Target, the Corynebacterium transcription antitermination protein NusB (possibly one domain of it): MKSQETRSSWKRRGSRYKARRRAVDILFEAEMRDIDPVAIVEDRVVLSRLNGTDVNQVPSYTKEIVSGAAMELDRLDELIAAHLAEDWSLERIMTVDRAILRVSVWELIFNPDVPLATAIIEGVELASEYSTDVSPAYVHALLDSIAKNIDEYRAGSVTPVENSEAEAAGYPVEESIEEDSQ

Starting design, a 94-residue minibinder: MKKSYKEAKKWGEKANKYLRFMFKPEYTEEEEEKLNILNDIKHLVYIMKYVLSTISEEDFEEIAKEYLKDFESLKEEYEKIEKKIEKKEEEEEE

Here is the predicted structure of the unmutated complex.
Amino acid sequence: MKSQETRSSWKRRGSRYKARRRAVDILFEAEMRDIDPVAIVEDRVVLSRLNGTDVNQVPSYTKEIVSGAAMELDRLDELIAAHLAEDWSLERIMTVDRAILRVSVWELIFNPDVPLATAIIEGVELASEYSTDVSPAYVHALLDSIAKNIDEYRAGSVTPVENSEAEAAGYPVEESIEEDSQ
Amino acid sequence: MKKSYKEAKKWGEKANKYLRFMFKPEYTEEEEEKLNILNDIKHLVYIMKYVLSTISEEDFEEIAKEYLKDFESLKEEYEKIEKKIEKKEEEEEE
């Protein structure tokens, strides 16, 4: 029972990461097709059972994320929008980044069994795999900003208690940074 | 259907290459929209390839039709934004 030291680090890109990734795909698809993501999950469960193949099987954690995000969607979007840079809106960011943020913020708020650092790192990894070169830094800053208010958000607040200047989490970021860019 | 799917995969590869090698300090609104559309194409094609590779041939055409409809919509948006960028560049040259 007691081979404990390396197993959790080996699973960083394992079944939990893949479950998050599958949830991002479902939320992305739902938005592109303008349908309920729960309906996509239900279709895939039925399809998996009819075909008898594990390849189409929706992981239980994926179902949990998708159902939870769909139920709390307005709240997730409010929190994300509150932590975007002042001139940004949720509609302006990339569709896949919006899906990544919805998954990651849901996990931060509604799954306290996952350490905050893990949820943030996994969201950053999803952005690295799926999005542009600037997205991982942006996703990291936004999730970190939300995590600073985590106790209040888990208690049910949707109003940022400590909305640090989202300028550092802005999307895009370079022009608002005081670098010698001339 | 197979021809449309082959085209979508080709577009996915092109989008992925473009996004990987895009190096600019800032983007115009039109360029930003173009990047968003390309990333949507890339990700839609990725999902399509995954889903279609795991289903039976009986279900292939029905499921593929919905993804390819979405792909065609994105391709049209891309073509519109490309024309808008090209027109803007011509105006700047006088």
């Amino acid at each position: 029972m007691k081979s404990q030291e390396t197993r959790s680090s080996w699973k960083r890109r394992g079944s939990r990461y893949k479950a998050r990734r599958r949830a991002v795909d479902i939320l992305f698809e739902a938005e592109m097709r303008d349908i309920d993501p729960v309906a996509i999950v239900e279709d895939r469960v039925v399809l998996s059972r009819l075909n008898g193949t594990d390849v189409n099987q929706v992981p239980s954690y994926t179902k949990e994320i998708v159902s939870g995000a769909a139920m709390e969607l307005d709240r997730l979007d409010e929190l994300i929008a509150a932590h975007l840079a002042e001139d940004w809106s949720l509609e302006r960011i990339m569709t896949v980044d919006r899906a990544i943020l919805r998954v990651s913020v849901w996990e931060l708020i509604f799954n306290p069994d996952v350490p905050l650092a893990t949820a943030i790192i996994e969201g950053v990894e999803l952005a690295s795999e799926y999005s542009t070169d600037v997205s991982p830094a942006y996703v990291h800053a936004l999730l970190d900003s939300i995590a600073k208010n985590i106790d209040e958000y888990r208690a049910g607040s949707v109003t940022p208690v400590e909305n640090s200047e989202a300028e550092a989490a802005g999307y895009p970021v370079e022009e608002s940074i005081e670098e010698d860019s001339q | 259907m197979k021809k449309s799917y082959k085209e979508a995969k080709k577009w996915g590869e092109k989008a992925n290459k473009y996004l990987r090698f895009m190096f600019k300090p800032e983007y115009t609104e039109e360029e930003e929209e173009k990047l968003n559309i390309l990333n949507d194409i890339k990700h839609l094609v990725y999902i399509m390839k995954y889903v279609l590779s795991t289903i039976s041939e009986e279900d292939f055409e029905e499921i593929a039709k919905e993804y390819l409809k979405d792909f065609e919509s994105l391709k049209e948006e891309y073509e519109k934004i490309e024309k808008k960028i090209e027109k803007k560049e011509e105006e700047e040259e006088e």

The site lay on a helical face of the target that included R22, D25, F28, E29, M32, R44 and L47, and extended to W88, R92, M94, T95 and Y130. The binder laid its second helix across this surface, with the third alongside. All structures and changes in binding described here were computed, and none was checked by experiment. Each mutant was built on the incumbent, the best design up to that point, and compared with it.

L19S+H43L+Y46T was far less likely to bind than the starting design, by the model. In helix 2, binder H43 had hydrogen-bonded to target D25 while resting against F28, V96 and Y130, and binder Y46 had also leaned on Y130. L19, in helix 1, had only grazed target T132. The mutant could not be placed reliably, so its contacts were unknown. Losing a hydrogen bond and both rings beside Y130 was a plausible cause, but the replacements could not be judged separately.

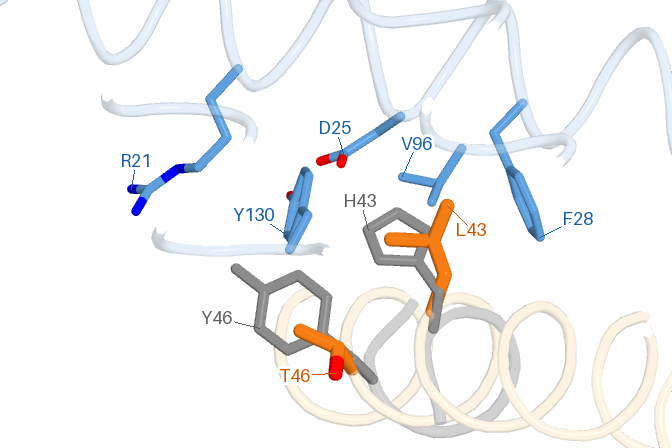
H43L and Y46T near target D25, F28, V96 and Y130, with old side chains gray, new ones orange and target residues blue. In every panel, a dashed line is a polar contact in that particular model; the discussion ignores those that don't recur across predictions.

E26D+K42E+E66Q also made predicted binding far less likely, and left the binder's position uncertain. Binder K42 had donated a hydrogen bond to the backbone of target Y130. E66, in helix 3, had brushed target R33, and E26, in a loop, had no lasting contact. Glutamate cannot donate as lysine does, and its charge may have been unwelcome on an acidic target, though any of the replacements could have contributed.

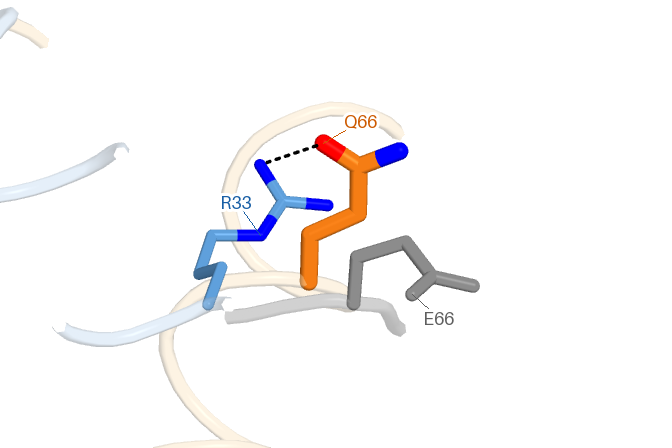
E66Q beside target R33.

With D59N+E66N+Y67H, all in helix 3, the model rated binding less likely. Binder Y67 had lain against target E29 and hydrogen-bonded to both it and R44. Binder D59 had been at the fringe of target L47 and N51, and E66 at the fringe of R33. No dependable complex emerged. The shorter histidine may have fallen short of the tyrosine's partners, but two negative charges were removed at the same time.

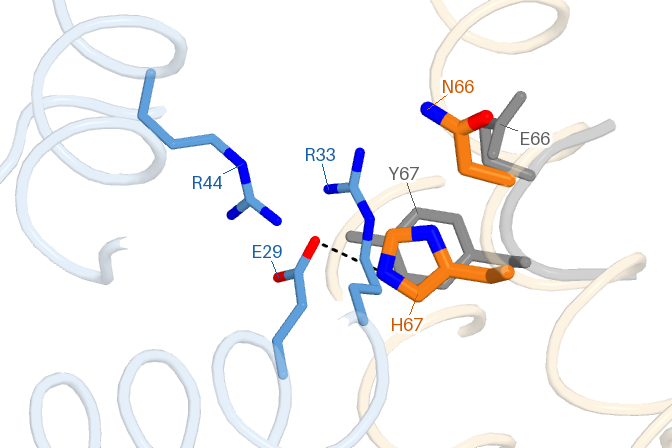
Y67H and E66N near target E29, R33 and R44.

H43F alone left the binder far less likely to bind, by the model, and without a settled position. Phenylalanine kept a ring for the surface formed by target F28, V96 and Y130, but offered no hydrogen bond to D25. This suggested that the spot needed a polar partner for the aspartate as well as a good fit.

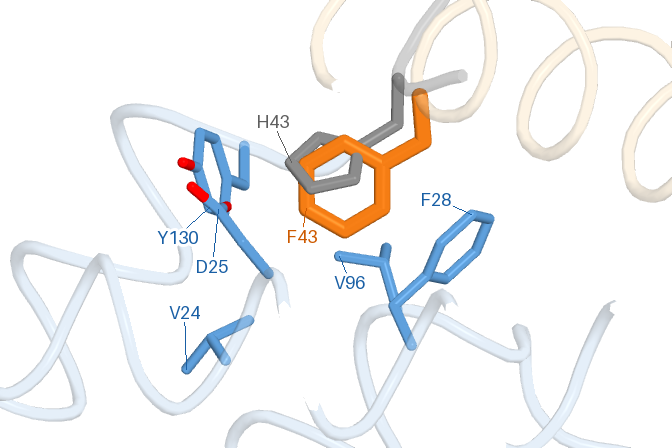
H43F among target V24, D25, F28, V96 and Y130.

I63R was more likely to bind, by the model, and became the incumbent. The isoleucine in helix 3 had simply rested on target L47. Arginine kept that contact and reached target D43 to form a salt bridge, which apparently outweighed its closeness to the positive R44. Elsewhere, binder E66 paired with target R33, while binder E32 came away from target W88.

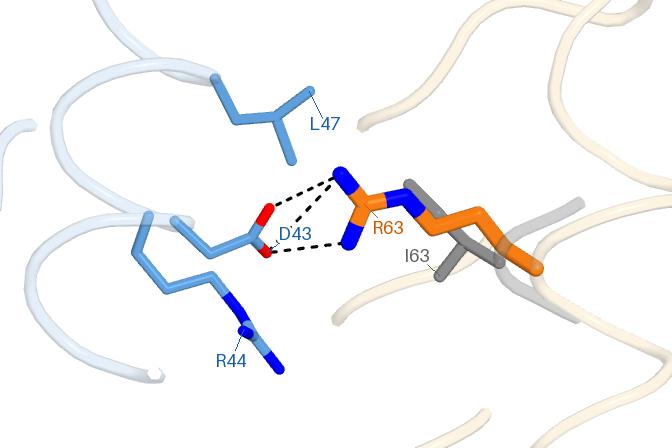
I63R with target D43, R44 and L47.

I47L lowered the predicted likelihood of binding, so isoleucine stayed. In the middle of helix 2, it had fitted against target D25, F28 and E29. Leucine held D25 and F28 but lost E29, and a new contact between binder E66 and target R33 did not compensate. The two side chains are the same size, so the position of the branch probably mattered.

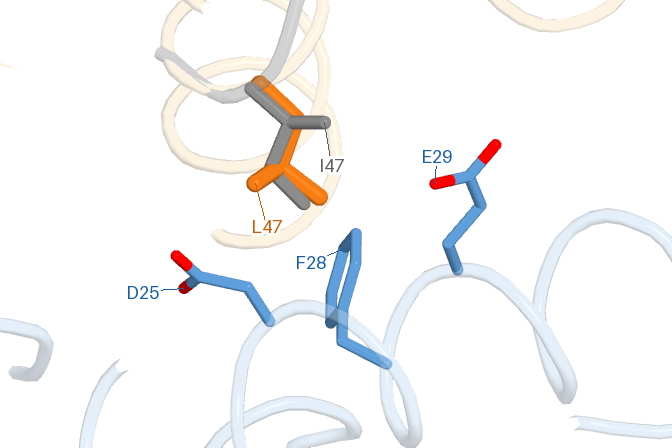
I47L against target D25, F28 and E29.

For L35Y+D40F+D70T, the model found binding far less likely and gave no trustworthy arrangement. Binder D40 had touched target M32 and hydrogen-bonded to T95, while binder L35 and D70 had only skimmed target M94 and R33, respectively. Phenylalanine could not make that hydrogen bond, and two new rings on helix 2 may have crowded the interface. Neither explanation was tested alone.

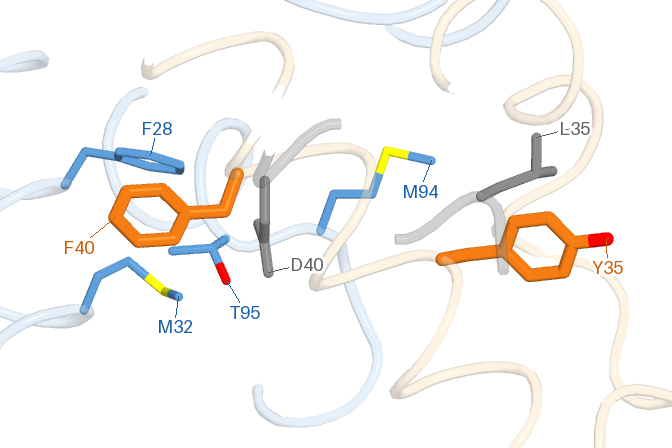
D40F and L35Y near target F28, M32, M94 and T95.

E26K+D40N+D70I came out more likely to bind, by the model, and all three were carried forward. Binder N40 kept the aspartate's contacts with target T95 and M32 and added F28. I70 settled onto target M32 and R33, while K26, like the glutamate before it, had no stable partner. Binder E32 returned to target W88, and binder N36 moved its hydrogen bond from the backbone of R92 to that of T95. Removing charges beside the nonpolar F28 and M32 may have helped, as may a less negative binder overall, but the credit belonged to the set.

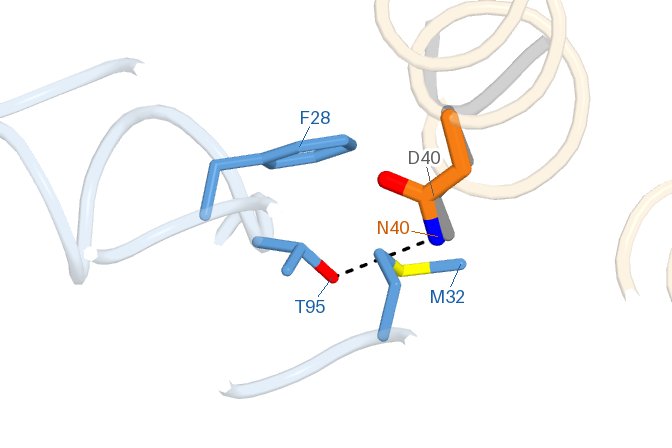
D40N with target F28, M32 and T95.

The modelled chance of binding rose with P25E, which joined the incumbent. Neither residue at this position, in the loop before helix 2, held on to the target, and the only added contact was between binder Y67 and target R33. The contacts did not explain the gain, although removing proline may have let the loop relax.

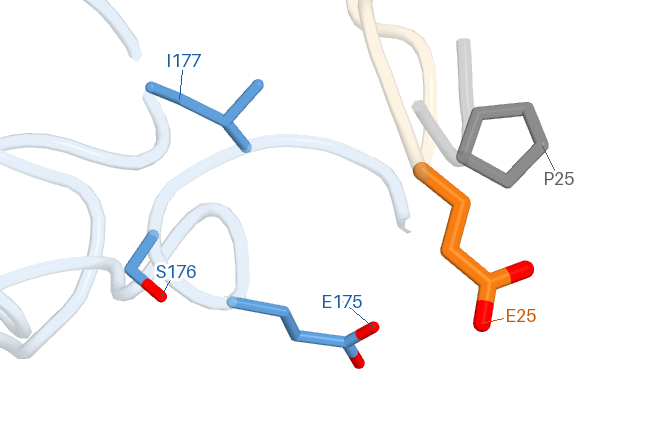
P25E with target E175, S176 and I177.

T54E was about as likely to bind as the incumbent, by the model, and was not kept. At the end of helix 2, both residues hydrogen-bonded to target N51 through their backbone, and the side chain merely traded target N56 for V55. A backbone bond would be expected to survive such a swap.

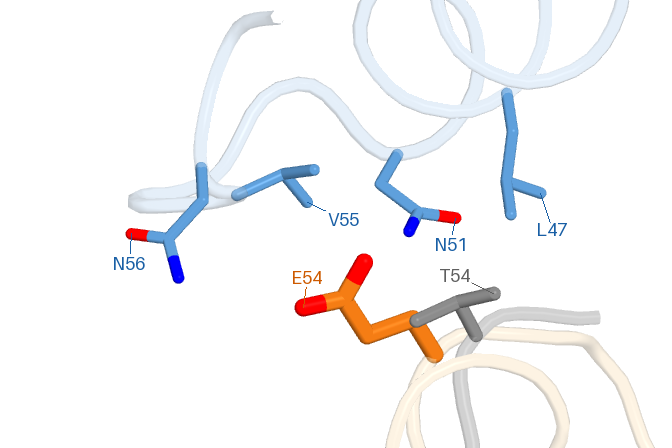
T54E near target L47, N51, V55 and N56.

E29Q likewise left predicted binding about where it was. Binder E29, early in helix 2, had hardly reached target R92, and glutamine lay more fully against it. Neither the closer contact nor the loss of charge seemed to count for much, and the incumbent stood.

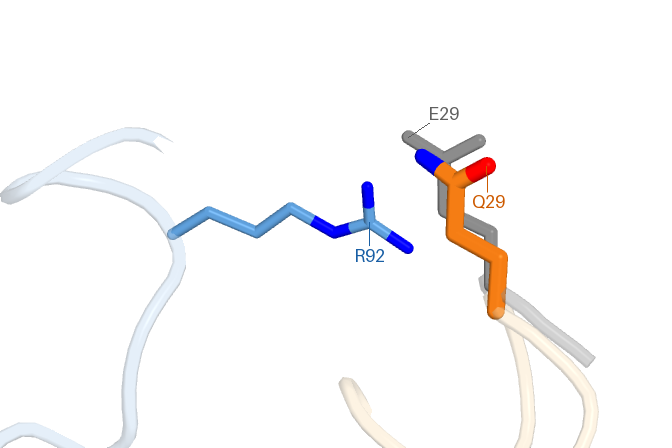
E29Q beside target R92.

N39Y+H43L+R63Y was less likely to bind, by the model, and was dropped. Binder Y39 spread beyond the asparagine's contact with target M94 to Y130, S131 and T132. L43 sat against target F28, V96 and Y130 but lost the hydrogen bond to D25. Y63 stayed on target L47 and exchanged the salt bridge with D43 for a hydrogen bond. The binder also picked up a contact from V51 to target R44, and lost those from E32 to W88 and Y67 to R33. The extra packing apparently did not repay these losses, in keeping with the single replacements at 43 and 63.

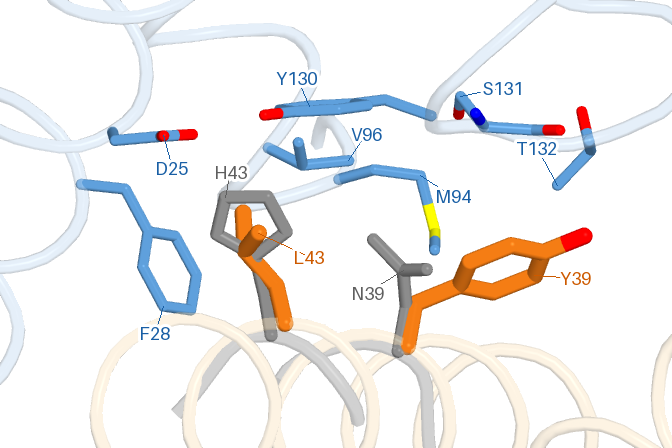
H43L and N39Y near target D25, F28, M94, V96, Y130, S131 and T132.

The model saw little difference with K42W, and lysine was retained. Tryptophan lay against target Y130 instead of hydrogen-bonding to its backbone, and binder Y67 slipped off target R33. The lysine's bond therefore looked replaceable, and its loss alone was unlikely to explain the earlier mutant containing K42E.

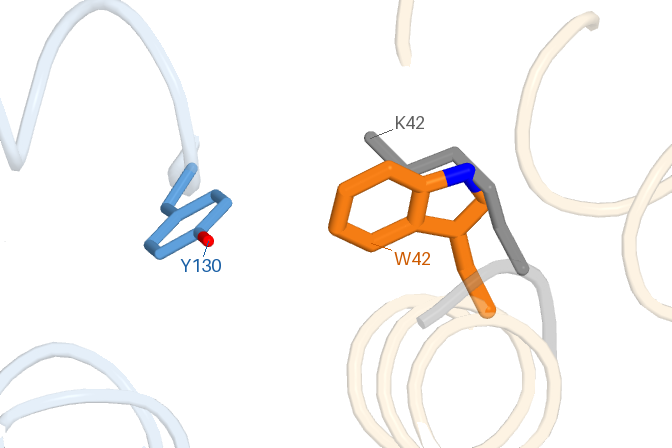
K42W beside target Y130.

E32T was predicted to be about as likely to bind, and was not adopted. Binder E32 had rested on target W88 and formed a salt bridge with R92, whereas threonine only grazed M94. Giving up both contacts at no evident cost suggested that glutamate gained little from this spot.

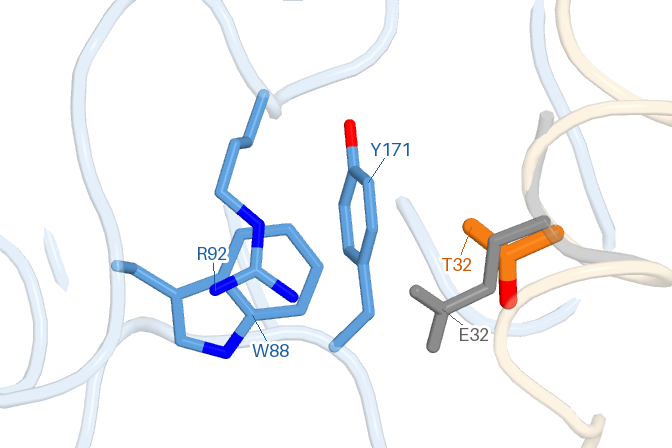
E32T near target W88, R92 and Y171.

F23H+E29L+E32L made binding more likely, by the model, and became the incumbent. Binder H23, in the loop, kept the phenylalanine's contact with target D133 and added a hydrogen bond to it. At the start of helix 2, L29 left the edge of target R92 for W88 and V173, while L32 gave up the R92 salt bridge and nestled against W88, M94 and Y171. Binder K26 now met target P172 and V173, and binder Y27 hydrogen-bonded to D133. Some contacts faded, including binder N39 with target M94 and I55 with target L47. As polar replacements at 29 and 32 had changed little, the leucines may have helped by covering a hydrophobic patch, but their effect was not separated from that of H23.

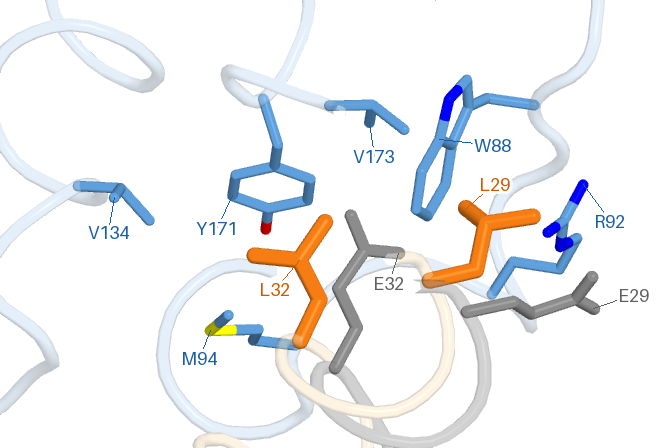
E32L and E29L among target W88, R92, M94, V134, Y171 and V173.

The best design overall combined F23H+P25E+E26K+E29L+E32L+D40N+I63R+D70I. It had a confidently modelled interface and was predicted to be far more likely to bind than the start.

Final design: MKKSYKEAKKWGEKANKYLRFMHKEKYTLEELEKLNILNNIKHLVYIMKYVLSTISEEDFEERAKEYLKIFESLKEEYEKIEKKIEKKEEEEEE

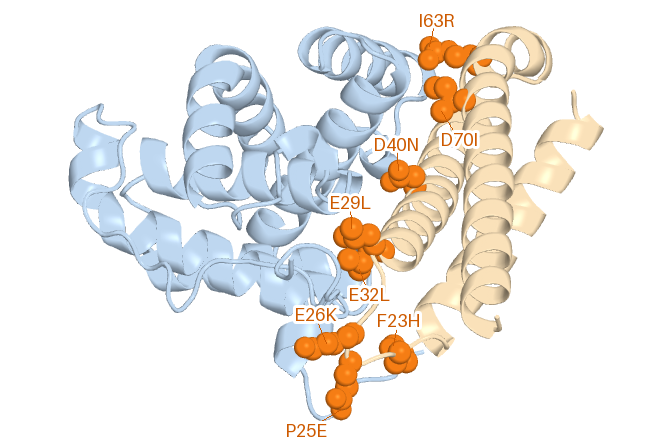
The whole final complex, with the target pale blue, the binder pale orange and the side chains that differ from the start as orange spheres.

Taken together, the predictions favored a binder that covered the target's nonpolar patches while pairing with the polar groups beside them. At the center, that meant histidine at binder 43 for target D25, isoleucine at 47 against F28 and E29, and a small polar residue such as asparagine at 40 for T95. Along helix 3, they favored arginine at 63 for target D43, with Y67 bridging target E29 and R44 and I70 covering M32. At the other end, the preferred design had leucines at 29 and 32 on target W88 and its neighbors, histidine at 23 for D133, and glutamate rather than proline at 25. Support for the choices at 23, 29, 32, 40, 67 and 70 came from combined replacements and was less certain. Binder positions 42 and 54 tolerated the single replacements tried. The clearest things to avoid were a nonpolar residue at 43 and leucine at 47, with weaker evidence against a bulky ring at 40, an acid at 42 and shorter side chains at 46 and 67.